The starting design is an antibody Fv directed at a GNAT superfamily N-acetyltransferase from Clostridium, possibly a single domain of that protein.

Target sequence: MFSMNEIQYEDLCYLKQKYDLEIELFLYEDISNINEVLYKDTPVGVFIFNKYLNGVLIDYFEIFKKERNKQLGRKFILKLIEDVKEDLKYGEKLIIYLTPLPEKIKFWQSCGFSRRPNDNSMLIYEYVSIKR

Starting design: VH: QVQLQQSDAELVKPGASVKISCKASGYTYTNQIMHWAKQKPEQGLEWIGYIDLDDGDTKYNEKFKGKATLTADKSSSTAYMQLNSLTSEDSAVYFCKRSGNPHWGQGTTLTVSS VL: DIQMTQSPASLSVSVGETVTITCRASENIGLALAWYQQKQGKSPQLLVYAANELMDGVPSRFSGSGSGTQYSLKINSLQSEDFGSYYCQHYLRGSRTFGGGTRLEIK

Co-folded model of the target and the binder:
Amino acid sequence: MFSMNEIQYEDLCYLKQKYDLEIELFLYEDISNINEVLYKDTPVGVFIFNKYLNGVLIDYFEIFKKERNKQLGRKFILKLIEDVKEDLKYGEKLIIYLTPLPEKIKFWQSCGFSRRPNDNSMLIYEYVSIKR
Amino acid sequence: QVQLQQSDAELVKPGASVKISCKASGYTYTNQIMHWAKQKPEQGLEWIGYIDLDDGDTKYNEKFKGKATLTADKSSSTAYMQLNSLTSEDSAVYFCKRSGNPHWGQGTTLTVSS
Amino acid sequence: DIQMTQSPASLSVSVGETVTITCRASENIGLALAWYQQKQGKSPQLLVYAANELMDGVPSRFSGSGSGTQYSLKINSLQSEDFGSYYCQHYLRGSRTFGGGTRLEIK
């Protein structure tokens, strides 16, 4: 079972040292909405997202090195998307943007993201609720 | 990488106002925040404040409230800093720096001369 | 506001010597500390972020250390290109304060 806890930049710095995160902290010096990702109450990663245009941007996502090869990354993203979809009213949209690392494009596409029409550097997930 | 281009040096009279620009081009990885800093000759760096280019939100160093006004033009990705009621103490080089970008603008020299 | 107290204000040293510059924050800033180098007439250049992370391309003779309120920048085996001014800066919670700077002069 996945959950998230919002954390502060100081906590992100601590996690970087503790879990040898790949995040370049300087790129996120003014960031907000930093989250620790938990699986079965155990910290497994970090997830950063913020408002962007008419949706949200995934600024950063990393599963801890020791927790990799367990499909936790894909499982988390798919679960998050489905949970948000269930809360949408008729006609409401879910729009998610990100700029993938080249080696992660297939990962994100497997989560339902596709190339943005006017910006080949970005992937997008779009959904419009038909639930009445 | 983000490239930052600042407006040209300014020579102005005491009591006047000036508006310095900083145009951002290129891709950003995080937010749209632009910071501003001041450096007087032979002196250190002082942070002035920031503006979010997306929604116009600002934060100021208390020392510069009333002196500096930060604005932005979202469509051109340009930040502006207006300095009011200029005195010789405002003569300095002014830098812009985009959040998440290690490279600063080239600086804009302001000379306030009587 | 968080105050940054940097020392020394200046140093005159010879090539090959080891230099240590210190900064003290008036309150806990954790790892939200950067070190900049500035050559005369140029924009500041980021050397270290997160207190101890070297920017790509910065020579390994530079190192940052510290956490909480006490921080250091160390330059081993000083080279002639290392002269200039050095500044620490906190970047906690969207605000910034620079240290007073250290002018490093080659003897």

Residues are numbered sequentially along each chain, without an antibody numbering scheme. All structures and binding outcomes here are computational predictions, not measurements.

The Fv sits against two acidic loop residues of the target, Glu29 and Asp30. Light Arg96 forms salt bridges with both and heavy Lys97 with Glu29. Heavy His35 and Ser99 hydrogen-bond to Asp30, and heavy Gly100 makes a backbone hydrogen bond with Glu29. Nearby, target Leu25, Phe26 and Leu27 offer a hydrophobic surface to both chains, while the light chain also covers a target helix bearing Tyr9, Glu10, Cys13 and Gln17. This Fv is the first working design, and each candidate is built on and compared with the working design of the moment.

## Candidate 1

Light Ala50Gly, in CDR-L2, ranks lower. The alanine methyl group rests on target Leu25, and glycine has nothing to put there. The variant has no reliable pose, but lost packing and a looser backbone are plausible causes. Alanine stays.

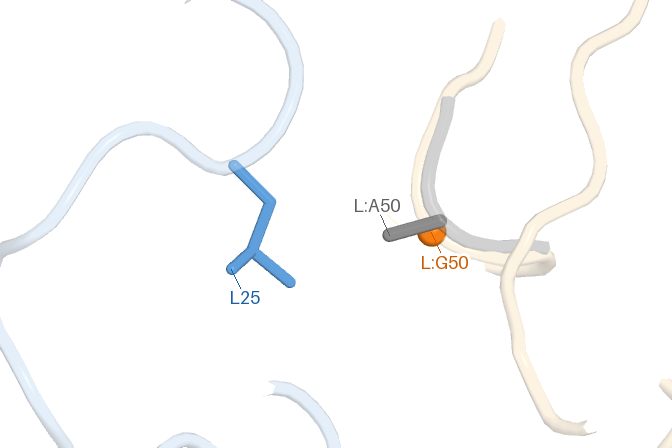
Light Ala50Gly is overlaid on the earlier pose beside target Leu25, with the old side chain gray, the new one orange and target residues blue. Only one of the repeated predictions is pictured each time, with dashes for its possible hydrogen bonds; only those that persist from model to model count as bonds in the text.

## Candidate 2

Heavy Gly100Phe, in CDR-H3, is predicted to destabilize the complex. Glycine brings the backbone close enough to hydrogen-bond with target Glu29, and a phenyl ring may obstruct that approach. The model cannot place this variant with confidence, and it is dropped.

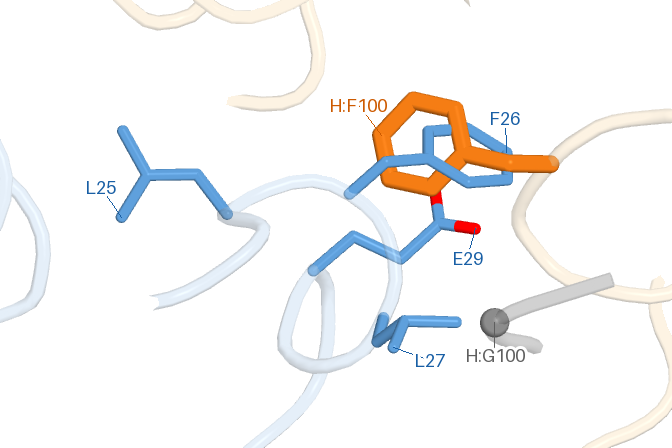
Heavy Gly100Phe is overlaid on the earlier pose near target Leu25, Phe26, Leu27 and Glu29.

## Candidate 3

Heavy Gly100His ranks far lower, so glycine remains. Histidine could in principle hydrogen-bond to target Glu29, yet no dependable pose emerges. With polar and nonpolar rings both faring poorly, the position probably needs glycine's small size or backbone freedom.

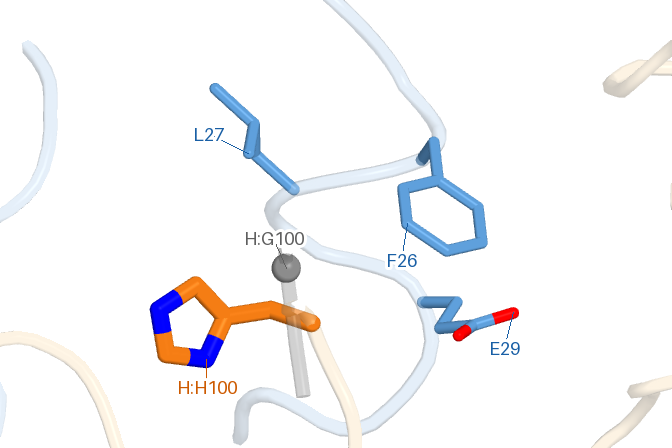
Heavy Gly100His is shown with target Phe26, Leu27 and Glu29.

## Candidate 4

Heavy Ser99Phe, also in CDR-H3, is a much poorer predicted binder and is discarded. Serine both touches target Asp30 and hydrogen-bonds to it. Phenylalanine has no hydroxyl and would likely press a large nonpolar ring against the carboxylate, although its pose is uncertain.

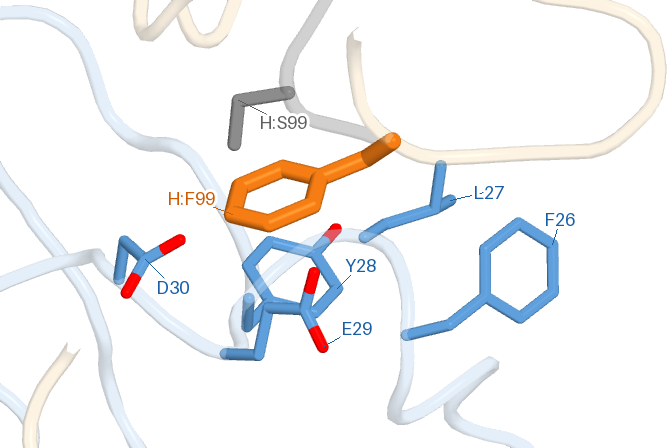
Heavy Ser99Phe is shown with target residues Phe26 through Asp30.

## Candidate 5

Heavy Tyr29Lys together with light Tyr49Arg is predicted to diminish binding. The heavy tyrosine, in CDR-H1, lies against target Leu27, and the light one, in the framework, covers Leu25 and Phe26. Charged side chains seem ill suited to these hydrophobic partners, but the pose is unresolved and neither mutation can be blamed alone. Both tyrosines stay.

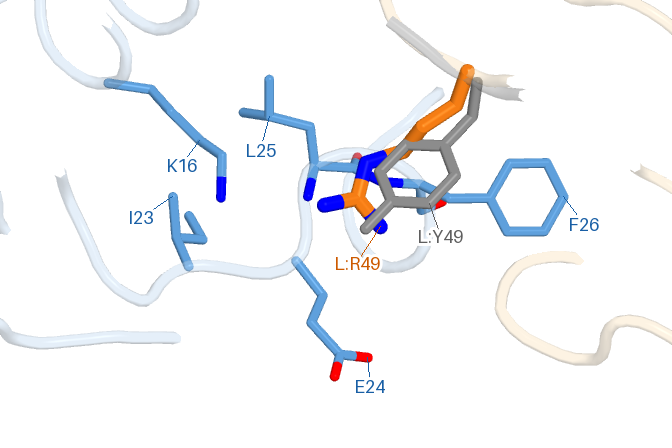
Light Tyr49Arg is overlaid on the earlier pose near target Lys16, Glu24, Leu25 and Phe26.

## Candidate 6

Pairing heavy Gly100Ser with light Glu53Tyr gives a poorer predicted binder, which is set aside. Even serine may disturb the backbone bond to target Glu29, while the CDR-L2 mutation removes a negative charge that grazes target Lys16. Either could matter, and there is no trustworthy pose to consult.

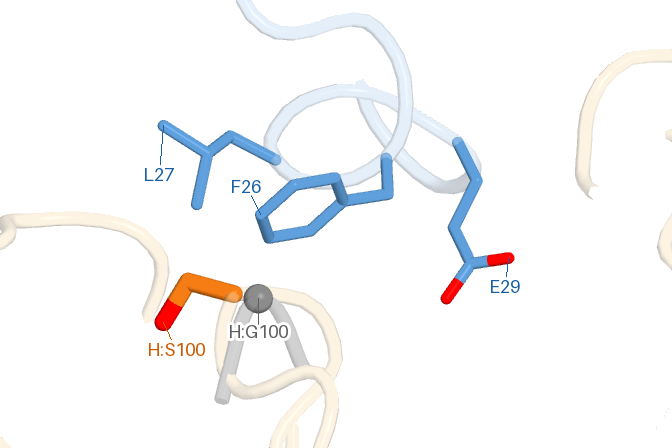
Heavy Gly100Ser is shown with target Phe26, Leu27 and Glu29.

## Candidate 7

Heavy Ser99Ile is predicted to be damaging, and serine is kept. Isoleucine is smaller than phenylalanine, but it is still bulkier than serine and cannot replace the hydrogen bond to target Asp30. That explanation is an inference, since the variant's placement is unclear.

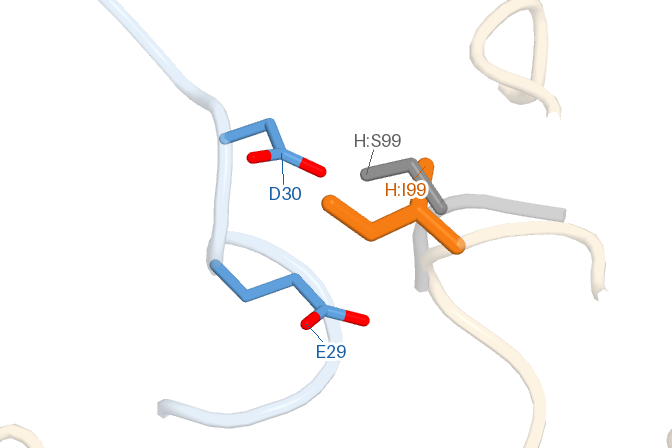
Heavy Ser99Ile is overlaid on the earlier pose beside target Glu29 and Asp30.

## Candidate 8

Heavy Asn101Phe, in CDR-H3, ranks higher and enters the working design. Asparagine only brushes target Phe26, and phenylalanine makes no consistent target contact. Elsewhere, light Glu53 settles against target Lys16, while light Arg93 loses its salt bridge with target Glu10. These contacts do not readily explain the gain.

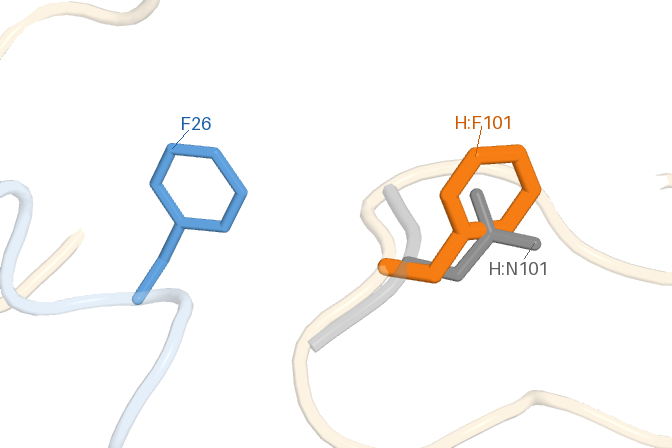
Heavy Asn101Phe is shown beside target Phe26.

## Candidate 9

Heavy Ser99Trp with light Tyr49Glu is predicted to destabilize the complex severely, and neither is kept. Tryptophan replaces the small partner of target Asp30 with the largest side chain. Light Tyr49, which now contacts target Leu25, Phe26 and Glu29 and hydrogen-bonds to the last, becomes an acid that Glu29 could repel. No credible pose results, and the two effects cannot be separated.

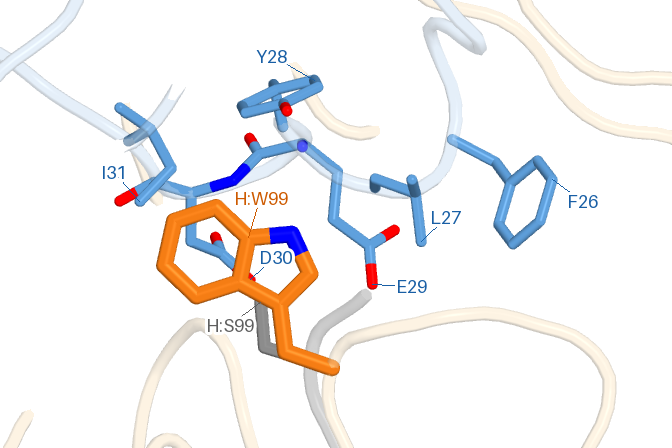
Heavy Ser99Trp is overlaid on the earlier pose near target residues Phe26 through Ile31.

## Candidate 10

Heavy Tyr29Ile leaves the ranking about level and is not adopted. In the current model, the tyrosine hydrogen-bonds to target Ser121 and leans on Met122, whereas isoleucine meets Leu57 and Thr99. One set of contacts apparently substitutes for the other.

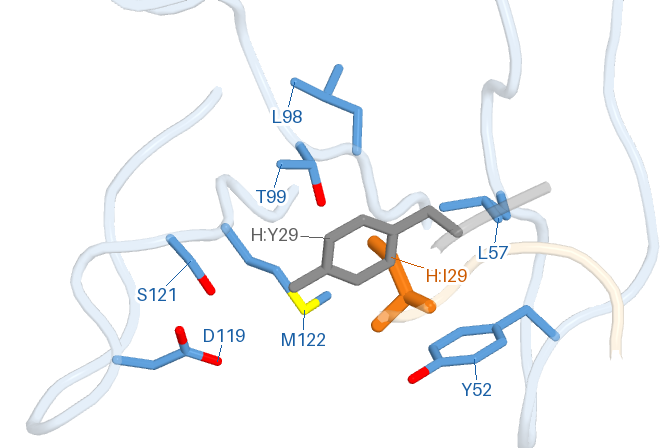
Heavy Tyr29Ile is shown with target residues including Leu57, Thr99, Ser121 and Met122.

## Candidate 11

Heavy Ser99His is predicted to diminish binding sharply, so serine stays. Histidine can donate a hydrogen bond, yet it yields no convincing pose. Polarity alone seems insufficient beside target Asp30, where the partner probably must also be small.

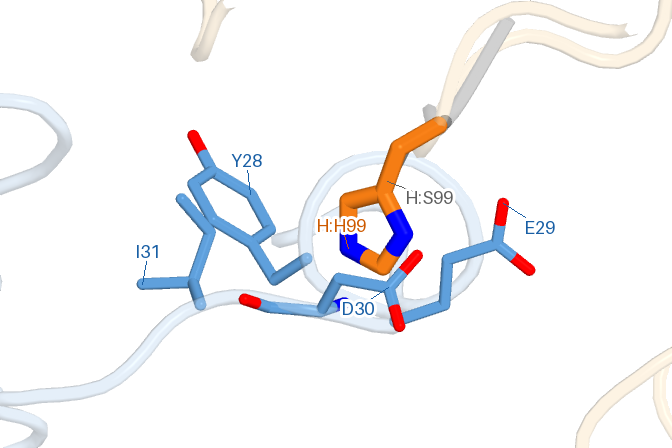
Heavy Ser99His is overlaid on the earlier pose near target Tyr28, Glu29, Asp30 and Ile31.

## Candidate 12

Light Gly94Lys, in CDR-L3, is predicted to boost binding and is carried forward. Glycine scarcely reaches target Asp30, whereas lysine lies against it. A positive charge plausibly suits this acidic loop, although no salt bridge is modeled. Light Leu31 also gains contact with target Glu10, while light Tyr49 loses its packing on Glu29, and light Glu53 on Lys16 and Leu25.

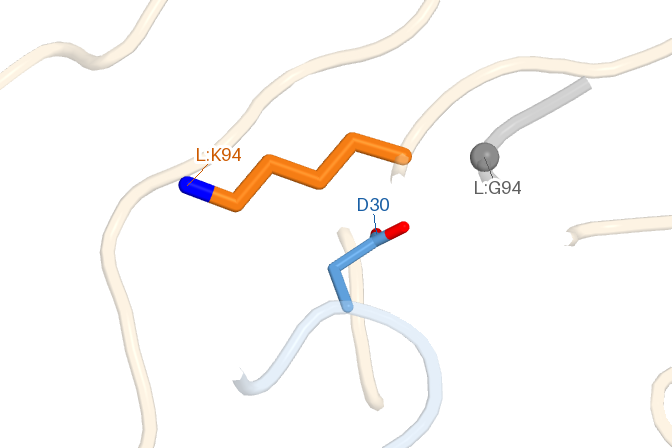
Light Gly94Lys is shown beside target Asp30.

## Candidate 13

Heavy Tyr29Ile combined with light Tyr91Leu is predicted to be tolerated, without an advantage, and is not retained. Heavy Tyr29 has no stable contact at this stage, and isoleucine finds target Tyr52 and Leu57. In CDR-L3, leucine gives up the tyrosine's hydrogen bond and packing with target Tyr9 and only skims Glu29. Light Leu31 also leaves target Glu10. Heavy Asn31, Ile33 and Ser99 add contacts with the acidic loop, so gains may offset losses.

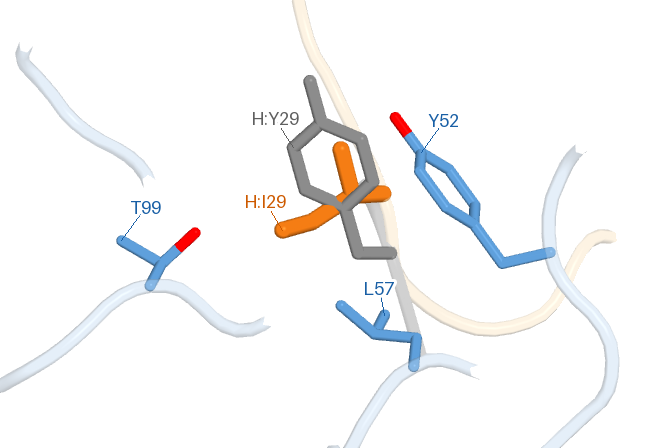
Heavy Tyr29Ile is shown near target Tyr52, Leu57 and Thr99, with the old binder overlaid on the new pose.

## Candidate 14

With heavy Phe101Thr, predicted binding is essentially unchanged, and phenylalanine stays. Both side chains make only glancing contact with target Phe26 and Glu29. The earlier gain from replacing asparagine therefore seems not to require an aromatic ring.

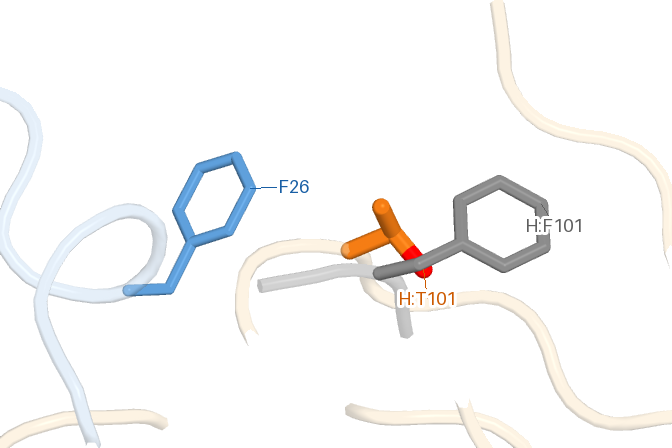
Heavy Phe101Thr is shown beside target Phe26.

## Candidate 15

Heavy Thr30Val, in CDR-H1, ranks about the same and is not taken up. Threonine hydrogen-bonds to the backbone of target Leu27 and touches Leu27 and Tyr28. Valine, similar in shape but lacking the hydroxyl, keeps only the Leu27 packing, which suggests that the hydrogen bond contributes little.

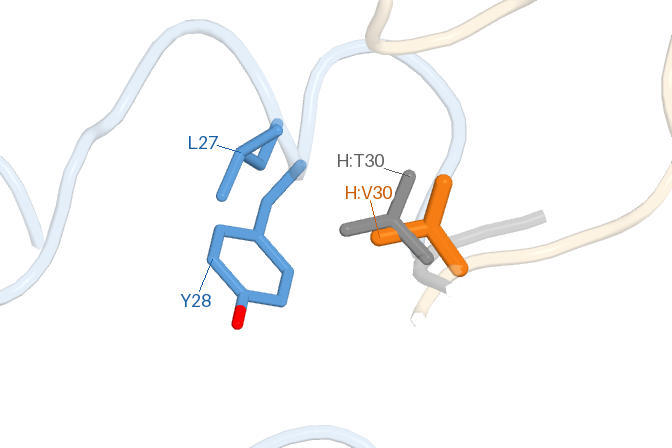
Heavy Thr30Val is shown with target Leu27 and Tyr28.

## Candidate 16

Light Gly30Tyr with light Ala32Val is predicted to stabilize the complex, and both join the working design. The original CDR-L1 residues hardly meet the target helix. Now tyrosine rests on target Glu10, and valine on Tyr9 and Glu10, probably filling spare space. Light Glu53 gains a salt bridge with target Lys16, heavy Tyr29 reaches Leu57 and heavy Asn31 reaches Ile31, while light Leu31 loses Glu10. The credit belongs to the pair.

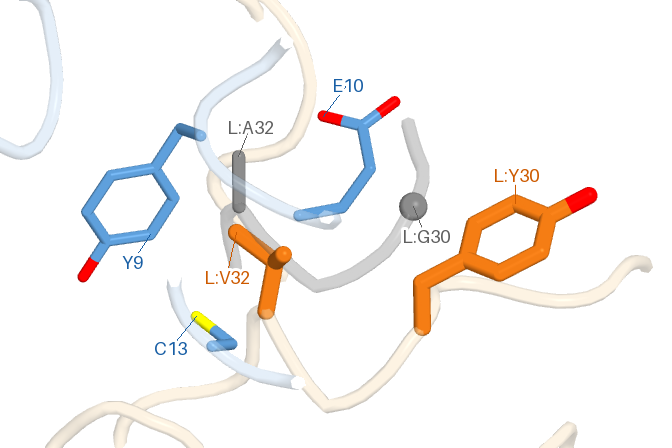
Light Gly30Tyr and Ala32Val are shown with target Tyr9, Glu10 and Cys13.

## Candidate 17

Light Tyr30His with light Lys94Gly makes no appreciable difference to the ranking, so the working design stands. Histidine preserves the packing on target Glu10, while glycine gives up most of the contact with Asp30. Either lysine matters less in this background or histidine compensates for its loss.

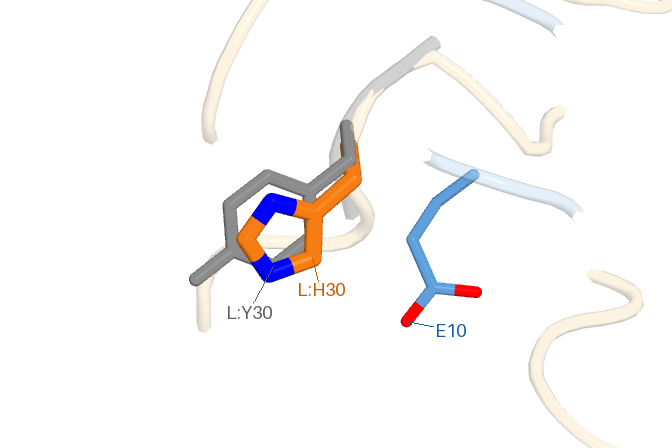
Light Tyr30His is shown beside target Glu10.

## What the predictions favor

The best design is candidate 16, carrying heavy Asn101Phe and light Gly30Tyr, Ala32Val and Gly94Lys. It ranks far higher than the start, and its interface is predicted with confidence.

Final design: VH: QVQLQQSDAELVKPGASVKISCKASGYTYTNQIMHWAKQKPEQGLEWIGYIDLDDGDTKYNEKFKGKATLTADKSSSTAYMQLNSLTSEDSAVYFCKRSGFPHWGQGTTLTVSS VL: DIQMTQSPASLSVSVGETVTITCRASENIYLVLAWYQQKQGKSPQLLVYAANELMDGVPSRFSGSGSGTQYSLKINSLQSEDFGSYYCQHYLRKSRTFGGGTRLEIK

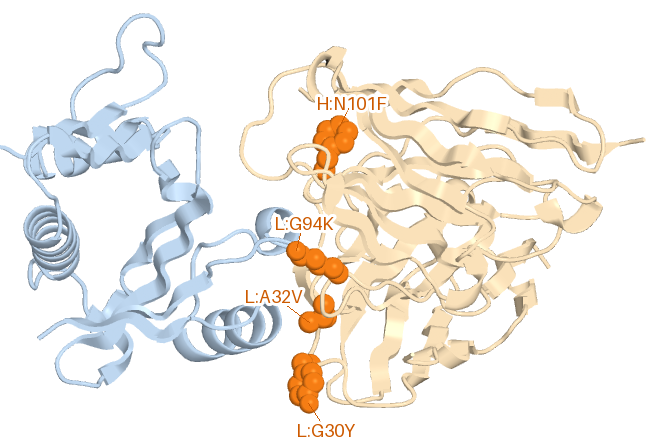
The final complex is shown with the target pale blue, the binder pale orange and side chains that differ from the start as orange spheres.

At target Glu29 and Asp30, the predictions favor a small serine at heavy 99 and glycine at heavy 100. Heavy Lys97, heavy His35 and light Arg96 supply the surrounding charges and hydrogen bonds, though none was varied. Lysine at light 94 suits this region but may be dispensable.

Target Leu25 and Phe26 appear to want hydrophobic cover, provided by light Tyr49, Ala50 and Met55 and heavy Pro102. Along the helix, the predictions favor fuller side chains against target Tyr9 and Glu10, with a ring at light 30 alongside valine at light 32. The final model also pairs light Arg93 with target Glu10 and light Glu53 with target Lys16. There is more latitude at heavy 29 for isoleucine, heavy 30 for valine and heavy 101 for threonine.

Above all, the predictions argue against bulk at heavy 99 and 100. They also disfavor removing the methyl group at light 50 and, less certainly because those mutations came in pairs, placing a charge at light 49.